# Side-chain edits in a minibinder against a replication-associated protein

The target was a replication-associated ORF2/G2P domain-containing protein from Sphingobium: MRTNQDRISYRQSVLSFVNLQRFSFPFAVTLTLKQGIAGVGGFAGRYQKIDMYEARKNFRHFMNLLNRQVYGKATARYGKRINVLPVIEGGNGVRVHYHLILDCPRPELELEYPAMIRDCWSRTPWGYNEIHIQSLCDEGWVSYISKLQSKVVYDESFDWENSHLS

The starting design was a helical minibinder of 88 residues: DDEKDLFDLKETVRQLRGAKKFFLENAKISDNLEAVKELFFPTVKHQVDTFIEKHPDNKKTLKKLLKIVKKIVKEFIKEHKKIKKAKQ

In silico complex, binder last:
């Protein structure tokens, strides 16, 4: 039987493996998802509720949009991708959302990056307008990592399919 | 029931394959290949434990998951050894 301390210990191990050296200019980002949308495809004519598959697909689409804005065609051609560690949380009566450690790999974009993130998320089918974006450069990184290492939440998991560190 | 169990099985397998890819890519660039391997196995355990907690009574689906897990772990070990040799 797994305890909350076991979950915290595992999270601490993952975050210790991820270090600041792999991020040029990191941001803490919270992206929330709509709870439902008008049905499409197999849900035509009815309200479609969010699930974890759709959430991860929506996040992948968001990252594709953001990668294209940051790297342009090099994303598709040379496999350049923004470093990101996404955690998906929520469900079972709690709004589904992502917490990210997200790199801005081009210093000249630093001031524009929050607006780029908001724009890319708003263009996804499930992107909700409640978004929090915080620069982690200075002491913010230590505070944010310490907070994530001690956090206890229900139904959280790393989104490994959409993770990238290089 | 059966549809939710199959959905969660597929999602668990996707995350396990994603984790394998993530950790093998990091092994190629890491100075400490053993640290990468030592984090991969707890990640597999975490994913399997999460599935068991959601589906404690579905022995048939769990058996199917564990067969897939065995394959994924074997593939990881094989590729990790190749990366280790390539760096020596």
């Amino acid at each position: 039987m797994r305890t909350n301390q076991d979950r915290i210990s595992y999270r601490q191990s993952v975050l210790s493996f991820v270090n600041l050296q792999r991020f040029s200019f990191p941001f803490a980002v919270t992206l929330t998802l709509k709870q439902g949308i008008a049905g499409v495809g197999g849900f035509a004519g009815r309200y479609q509720k969010i699930d974890m598959y759709e959430a991860r697909k929506n996040f992948r689409h968001f990252m594709n949009l953001l990668n294209r804005q940051v790297y342009g065609k090099a994303t598709a051609r040379y496999g350049k991708r923004i470093n990101v560690l996404p955690v998906i949380e929520g469900g079972n009566g709690v709004r589904v959302h992502y917490h990210l450690i997200l790199d801005c790999p081009r210093p000249e974009l630093e001031l524009e990056y929050p607006a780029m993130i908001r724009d890319c998320w708003s263009r996804t089918p499930w992107g909700y307008n409640e978004i929090h974006i915080q620069s982690l450069c200075d002491e913010g990184w230590v505070s944010y990592i310490s907070k994530l290492q001690s956090k206890v939440v229900y139904d959280e998991s790393f989104d490994w399919e959409n993770s990238h560190l290089s | 029931d059966d549809e939710k169990d199959l959905f969660d099985l597929k999602e668990t397998v996707r995350q396990l394959r994603g984790a394998k890819k993530f950790f093998l890519e990091n092994a190629k660039i890491s100075d400490n290949l053993e640290a990468v391997k030592e984090l991969f196995f707890p990640t597999v355990k975490h994913q399997v434990d999460t599935f068991i907690e959601k589906h404690p009574d579905n022995k048939k689906t769990l058996k199917k998951l564990l067969k897939i897990v065995k394959k994924i772990v074997k593939e990881f070990i094989k590729e990790h050894k190749k990366i280790k040799k390539a760096k020596q």

The site combined the target's helical residues Tyr10, Phe17, Tyr53 and Arg56 with loops bearing Arg2 and Trp160. Binder helices 1 and 2 faced this aromatic and charged surface.

All structures and effects on binding were computed rather than measured. Each trial was compared with the baseline, the best design up to that point.

## Trial 1: F7N, T43Y and Q47F

Binder Phe7 lay against target Asp51 and Tyr53, Thr43 hydrogen-bonded to Tyr10 and touched Trp160, and Gln47 grazed Trp160. Together, the edits left the binder with far weaker predicted binding. Asn7 made no stable contact and Tyr43 lacked the hydrogen bond, losses that perhaps outweighed Phe47's packing against target Glu156 and Trp160.

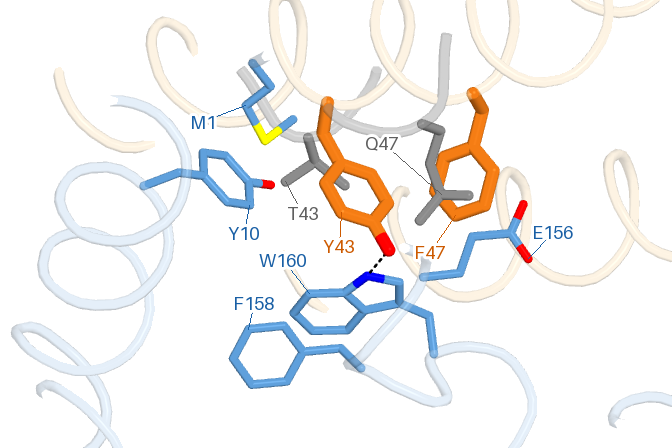
T43Y and Q47F beside target Tyr10, Glu156 and Trp160, with old side chains gray, new ones orange and target residues blue. Here and below, any dashes link polar atoms that lie close in one sampled model; only those that persist from model to model count as bonds in the text.

## Trial 2: A19K

Binder Ala19 rested against target Trp160. What A19K produced was much weaker predicted binding. The variant could not be placed reliably on the target, suggesting that a long, charged side chain did not fit where a methyl group had met the indole ring.

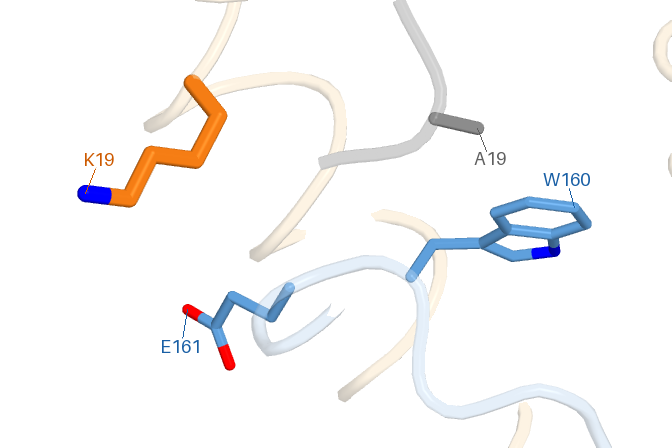
A19K overlaid on the earlier pose, near target Trp160 and Glu161.

## Trial 3: N26Q

Binder Asn26 touched target Phe17 and hydrogen-bonded to target Arg22. N26Q yielded a binder predicted to grip more firmly, and it became the baseline. Gln26 kept both contacts and added a hydrogen bond to the backbone of target Leu165, probably brought within reach by its extra methylene.

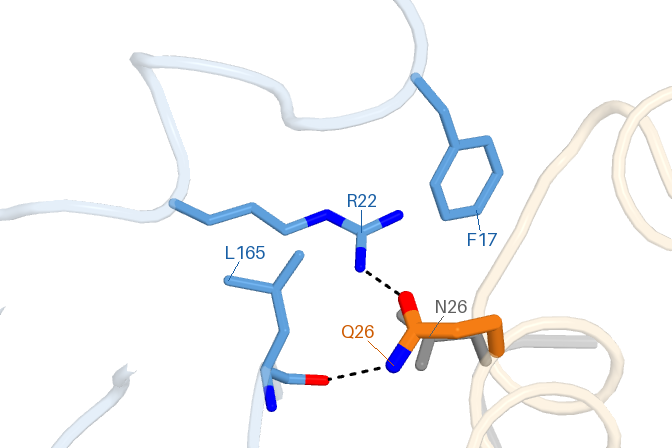
N26Q with target Phe17, Arg22 and Leu165.

## Trial 4: E11Q, P42L and H80F

Binder Glu11 touched target Tyr53 and formed a salt bridge with Arg56, Pro42 met target Tyr10, and His80 in helix 3 had no stable partner. The edits improved predicted affinity, and all three were carried forward. Gln11 replaced the salt bridge with a hydrogen bond, Leu42 still met Tyr10, and Phe80 stayed off the interface. Removing proline may have steadied helix 2, but no edit was isolated.

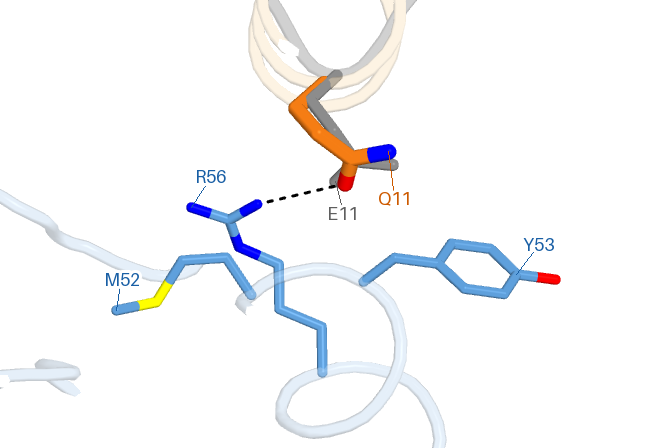
E11Q with target Tyr53 and Arg56.

## Trial 5: Q15H, L42D and D49S

Binder Gln15 hydrogen-bonded to target Asp159, Glu161 and the Trp160 backbone, while Leu42 and Asp49 touched target Tyr10 and Arg2, respectively. The combination was expected to lower affinity. His15 traded those bonds for one to target Ser157, while Asp42 and Ser49 kept their partners. Losing the amide, which both donates and accepts hydrogen bonds, was a plausible cause.

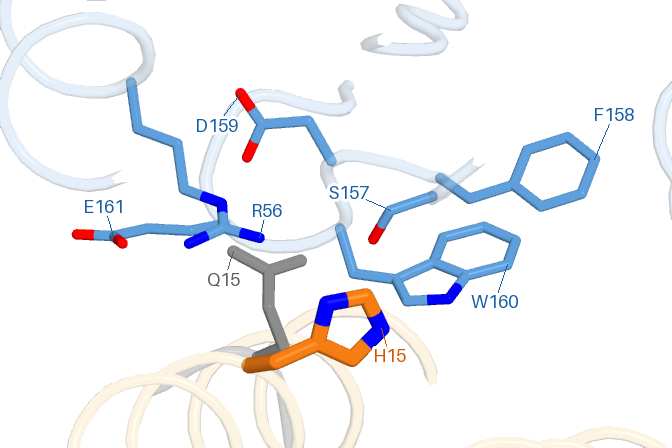
Q15H with target Ser157, Asp159, Trp160 and Glu161.

## Trial 6: Q11L, F22R and Q47L

Binder Phe22 nestled among target Trp160, Ser163, His164 and Leu165; Gln11 bonded to target Arg56, and Gln47 brushed Trp160. Next to the baseline, this variant was predicted to bind far worse. Arg22 of the binder gained hydrogen bonds to the loop's backbone but lost most of the ring's packing, probably a poor exchange. Leu11 also lacked the Arg56 bond, and Leu47 made no lasting contact.

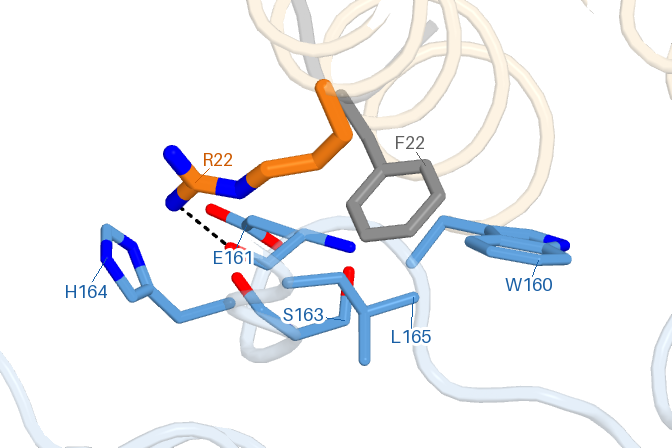
F22R with target Trp160, Glu161, Ser163 and Leu165.

## Trial 7: E53Y

Binder Glu53 formed salt bridges with target Arg2 and Arg7. E53Y left the modelled binding about as tight, and the baseline stood. Tyr53 touched only target Met1, so the bridges either contributed little or were offset by this packing.

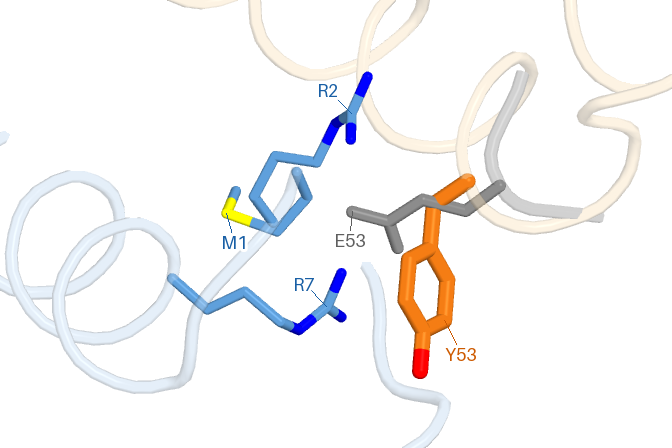
E53Y with target Met1, Arg2 and Arg7.

## Trial 8: F7L, F22L and L42V

Binder Phe7 contacted target Asp51 and Tyr53, Phe22 the Trp160 loop, and Leu42 target Tyr10. The result of shrinking all three was weaker computed binding. Leu7 lost Asp51 and Leu22 lost target His164, while Val42 retained Tyr10. Leucine may have covered these surfaces less fully than the flat rings had.

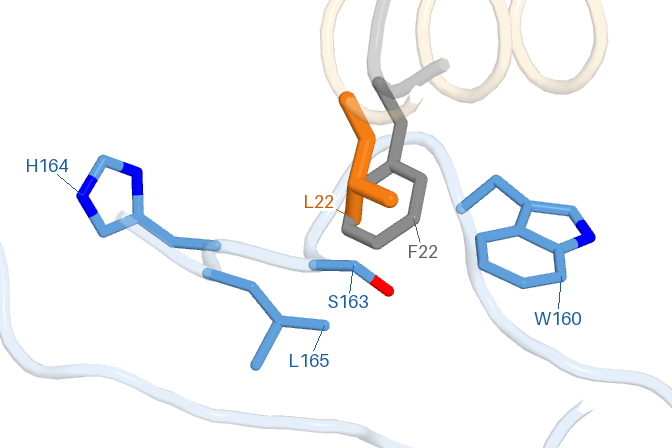
F22L with target Trp160, Ser163, His164 and Leu165.

## Trial 9: F7Q, A19S and F22H

Binder Phe7 lay on target Asp51 and Tyr53, and Ala19 and Phe22 on target Trp160. These polar replacements yielded a binder predicted to grip far less firmly. Gln7 disengaged and, although Ser19 and His22 still touched Trp160, binder Gln15 lost its bonds to target Asp159 and the Trp160 backbone. The target's aromatic patches apparently preferred nonpolar partners.

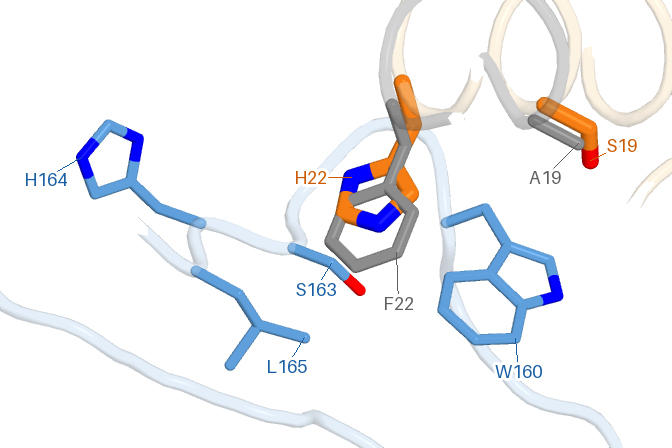
F22H and A19S with target Trp160, Ser163 and Leu165.

## Trial 10: F23L, Q26M and L42A

Binder Phe23 and Leu42 touched target Trp160 and Tyr10, respectively, and Gln26 bonded to target Arg22 and Leu165. The edits left predicted affinity roughly as it was and were not kept. Leu23 only skimmed Trp160, and Ala42 still reached Tyr10. Met26 spread over target Phe17, Val18 and Asn19, while binder Glu25 paired with target Arg22, possibly compensating for the lost bonds.

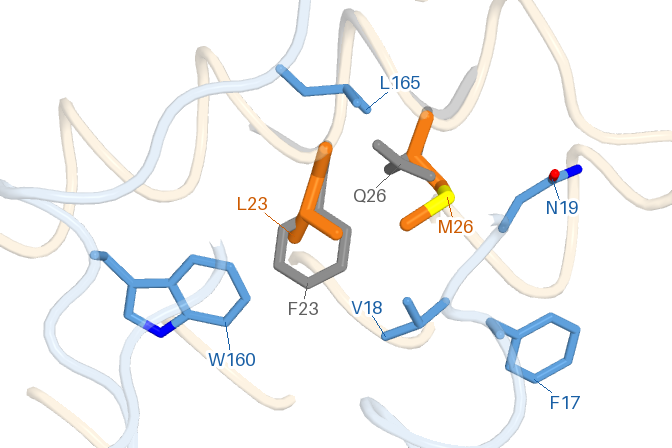
Q26M and F23L near target Phe17, Val18, Asn19 and Trp160, with the old binder overlaid on the new pose.

## Trial 11: G18K, L39K and D49Q

Binder Gly18 scarcely reached target Trp160 and Glu161, Leu39 covered target Ser13, Val14 and Phe17, and Asp49 met target Arg2. The edits were expected to leave affinity essentially intact, so the baseline remained. Lys18 bonded to the backbone of target Glu161 and Ser163, Lys39 lost Val14 but bonded to Ser13, and Gln49 kept Arg2. Gains and losses may have cancelled.

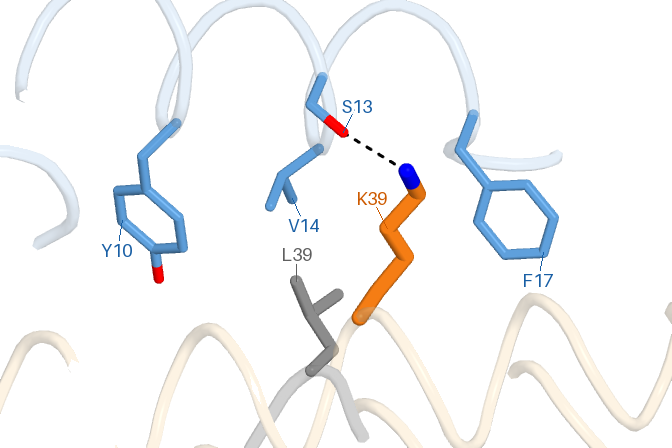
L39K with target Ser13, Val14 and Phe17.

## Trial 12: E53D

Binder Glu53 lay against target Arg2 and paired with both it and Arg7. Next to the baseline, E53D was predicted to bind about equally well and was not adopted. The shorter Asp53 kept both salt bridges without the packing, which therefore seemed dispensable.

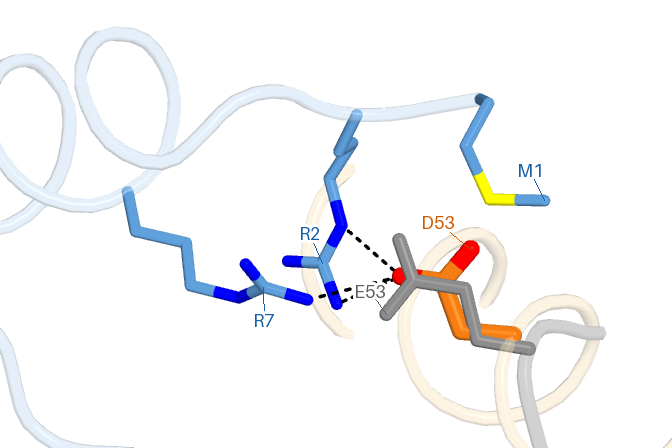
E53D with target Arg2 and Arg7.

## Trial 13: L42Q

Binder Leu42 leaned on target Tyr10. L42Q left predicted binding about as tight and was set aside. Gln42 preserved the contact, suggesting that this position did not require a hydrophobic residue.

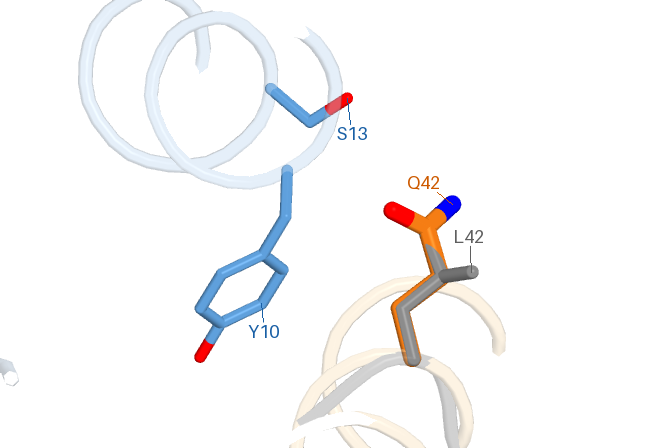
L42Q with target Tyr10 and Ser13.

## Trial 14: T50S

Binder Thr50 hydrogen-bonded to target Arg2. What T50S produced was essentially unaltered computed binding, and threonine stayed. Ser50 hardly reached Arg2, and binder His46 lost its backbone bond to that residue, implying that these bonds added little.

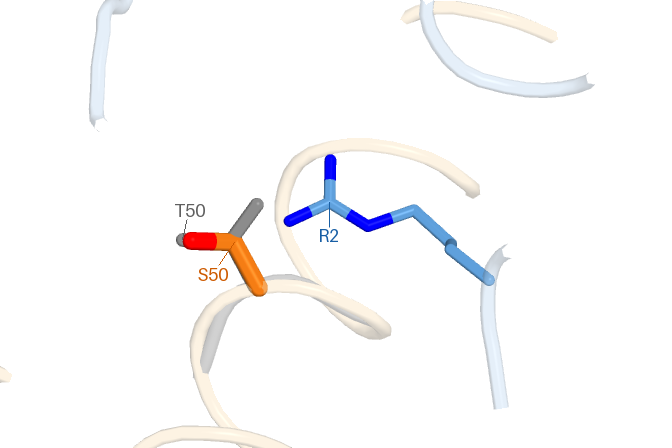
T50S with target Arg2.

## Trial 15: Q11E, L42K and D49E

Binder Gln11 bonded to target Arg56, while Leu42 and Asp49 touched target Tyr10 and Arg2. The edits yielded a binder predicted to grip about as firmly, leaving the baseline in place. Glu11 and Glu49 formed salt bridges with Arg56 and Arg2, respectively, and Lys42 added a bond to target Ser13. The cost of stripping water from charged groups may have absorbed any benefit.

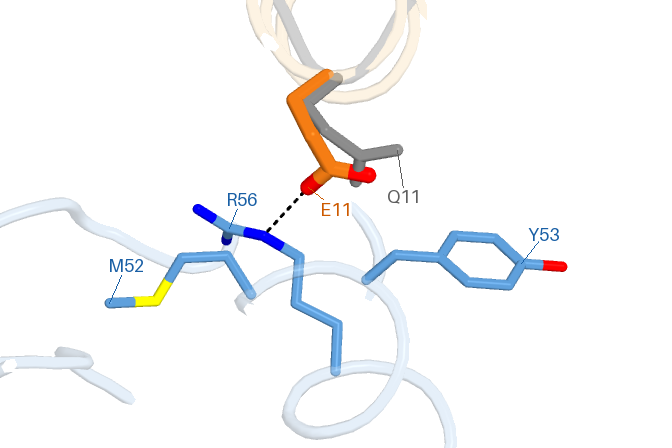
Q11E with target Tyr53 and Arg56.

## Trial 16: L39Y

Binder Leu39 sat against target Ser13, Val14 and Phe17. L39Y weakened predicted affinity. Tyr39 lost Val14, and binder Gln26 lost its bond to target Arg22. Because the Lys39 variant had also lost Val14 without a net penalty, the rigid ring's bulk was the likelier cause.

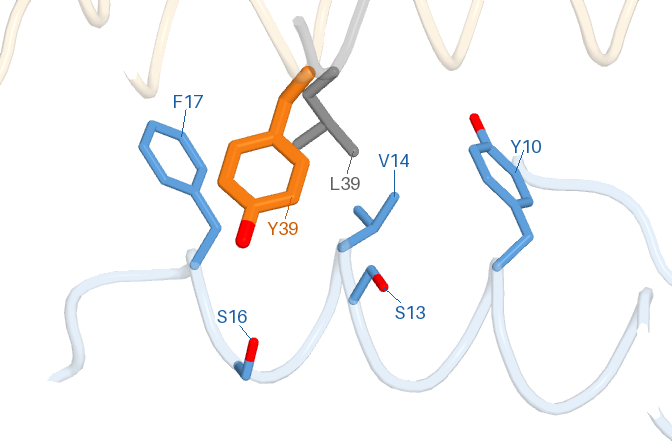
L39Y with target Ser13, Val14 and Phe17.

## Trial 17: F7W, R14W and G18R

Binder Phe7 and Arg14 both touched target Tyr53, Arg14 also paired with target Glu161, and Gly18 grazed the Trp160 loop. These larger residues were expected to lower affinity. Trp7 lost target Asp51, Trp14 left Tyr53 and exchanged the salt bridge for a hydrogen bond, and Arg18 lay against Trp160 and Glu161. The contacts did not single out a cause.

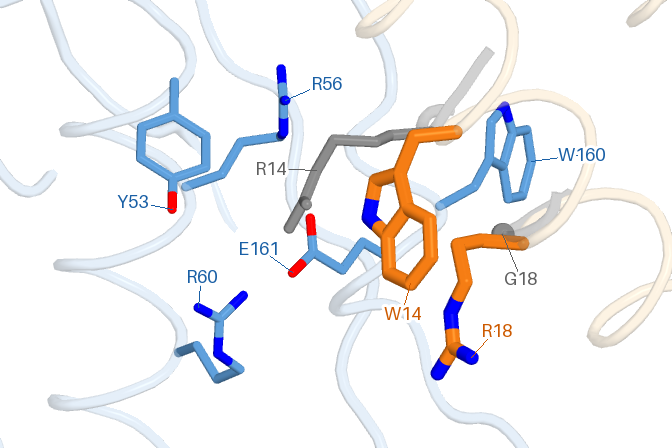
R14W and G18R with target Tyr53, Trp160 and Glu161.

## The resulting design and the target's preferences

The best design carried N26Q, E11Q, P42L and H80F, and was predicted to bind far better than the start: DDEKDLFDLKQTVRQLRGAKKFFLEQAKISDNLEAVKELFFLTVKHQVDTFIEKHPDNKKTLKKLLKIVKKIVKEFIKEFKKIKKAKQ

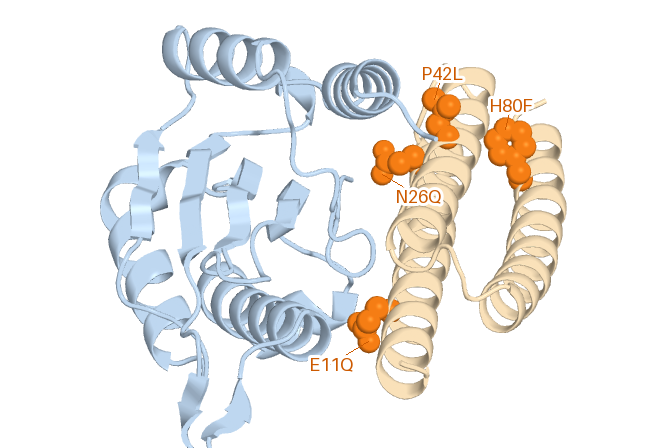
The final complex, with the target pale blue, the binder pale orange and side chains that differ from the start as orange spheres.

On binder helix 1, the predictions favored phenylalanine at 7 against target Tyr53 and at 22 against the Trp160 loop, with a small alanine at 19. They also favored glutamine at 15 and 26, where amides reached that loop's backbone. On helix 2, Leu39 suited the surface around target Phe17, and Thr43 supplied a hydrogen bond to target Tyr10. Of these positions, only 19, 26 and 39 were tested alone; the other preferences were inferred from combined edits.

Binder positions 42, 49, 50 and 53 tolerated substitution, and extra salt bridges brought no evident predicted gain. The predictions disfavored lysine at 19, tyrosine at 39, and combinations that replaced Gln15 or put polar residues in place of Phe7 or Phe22.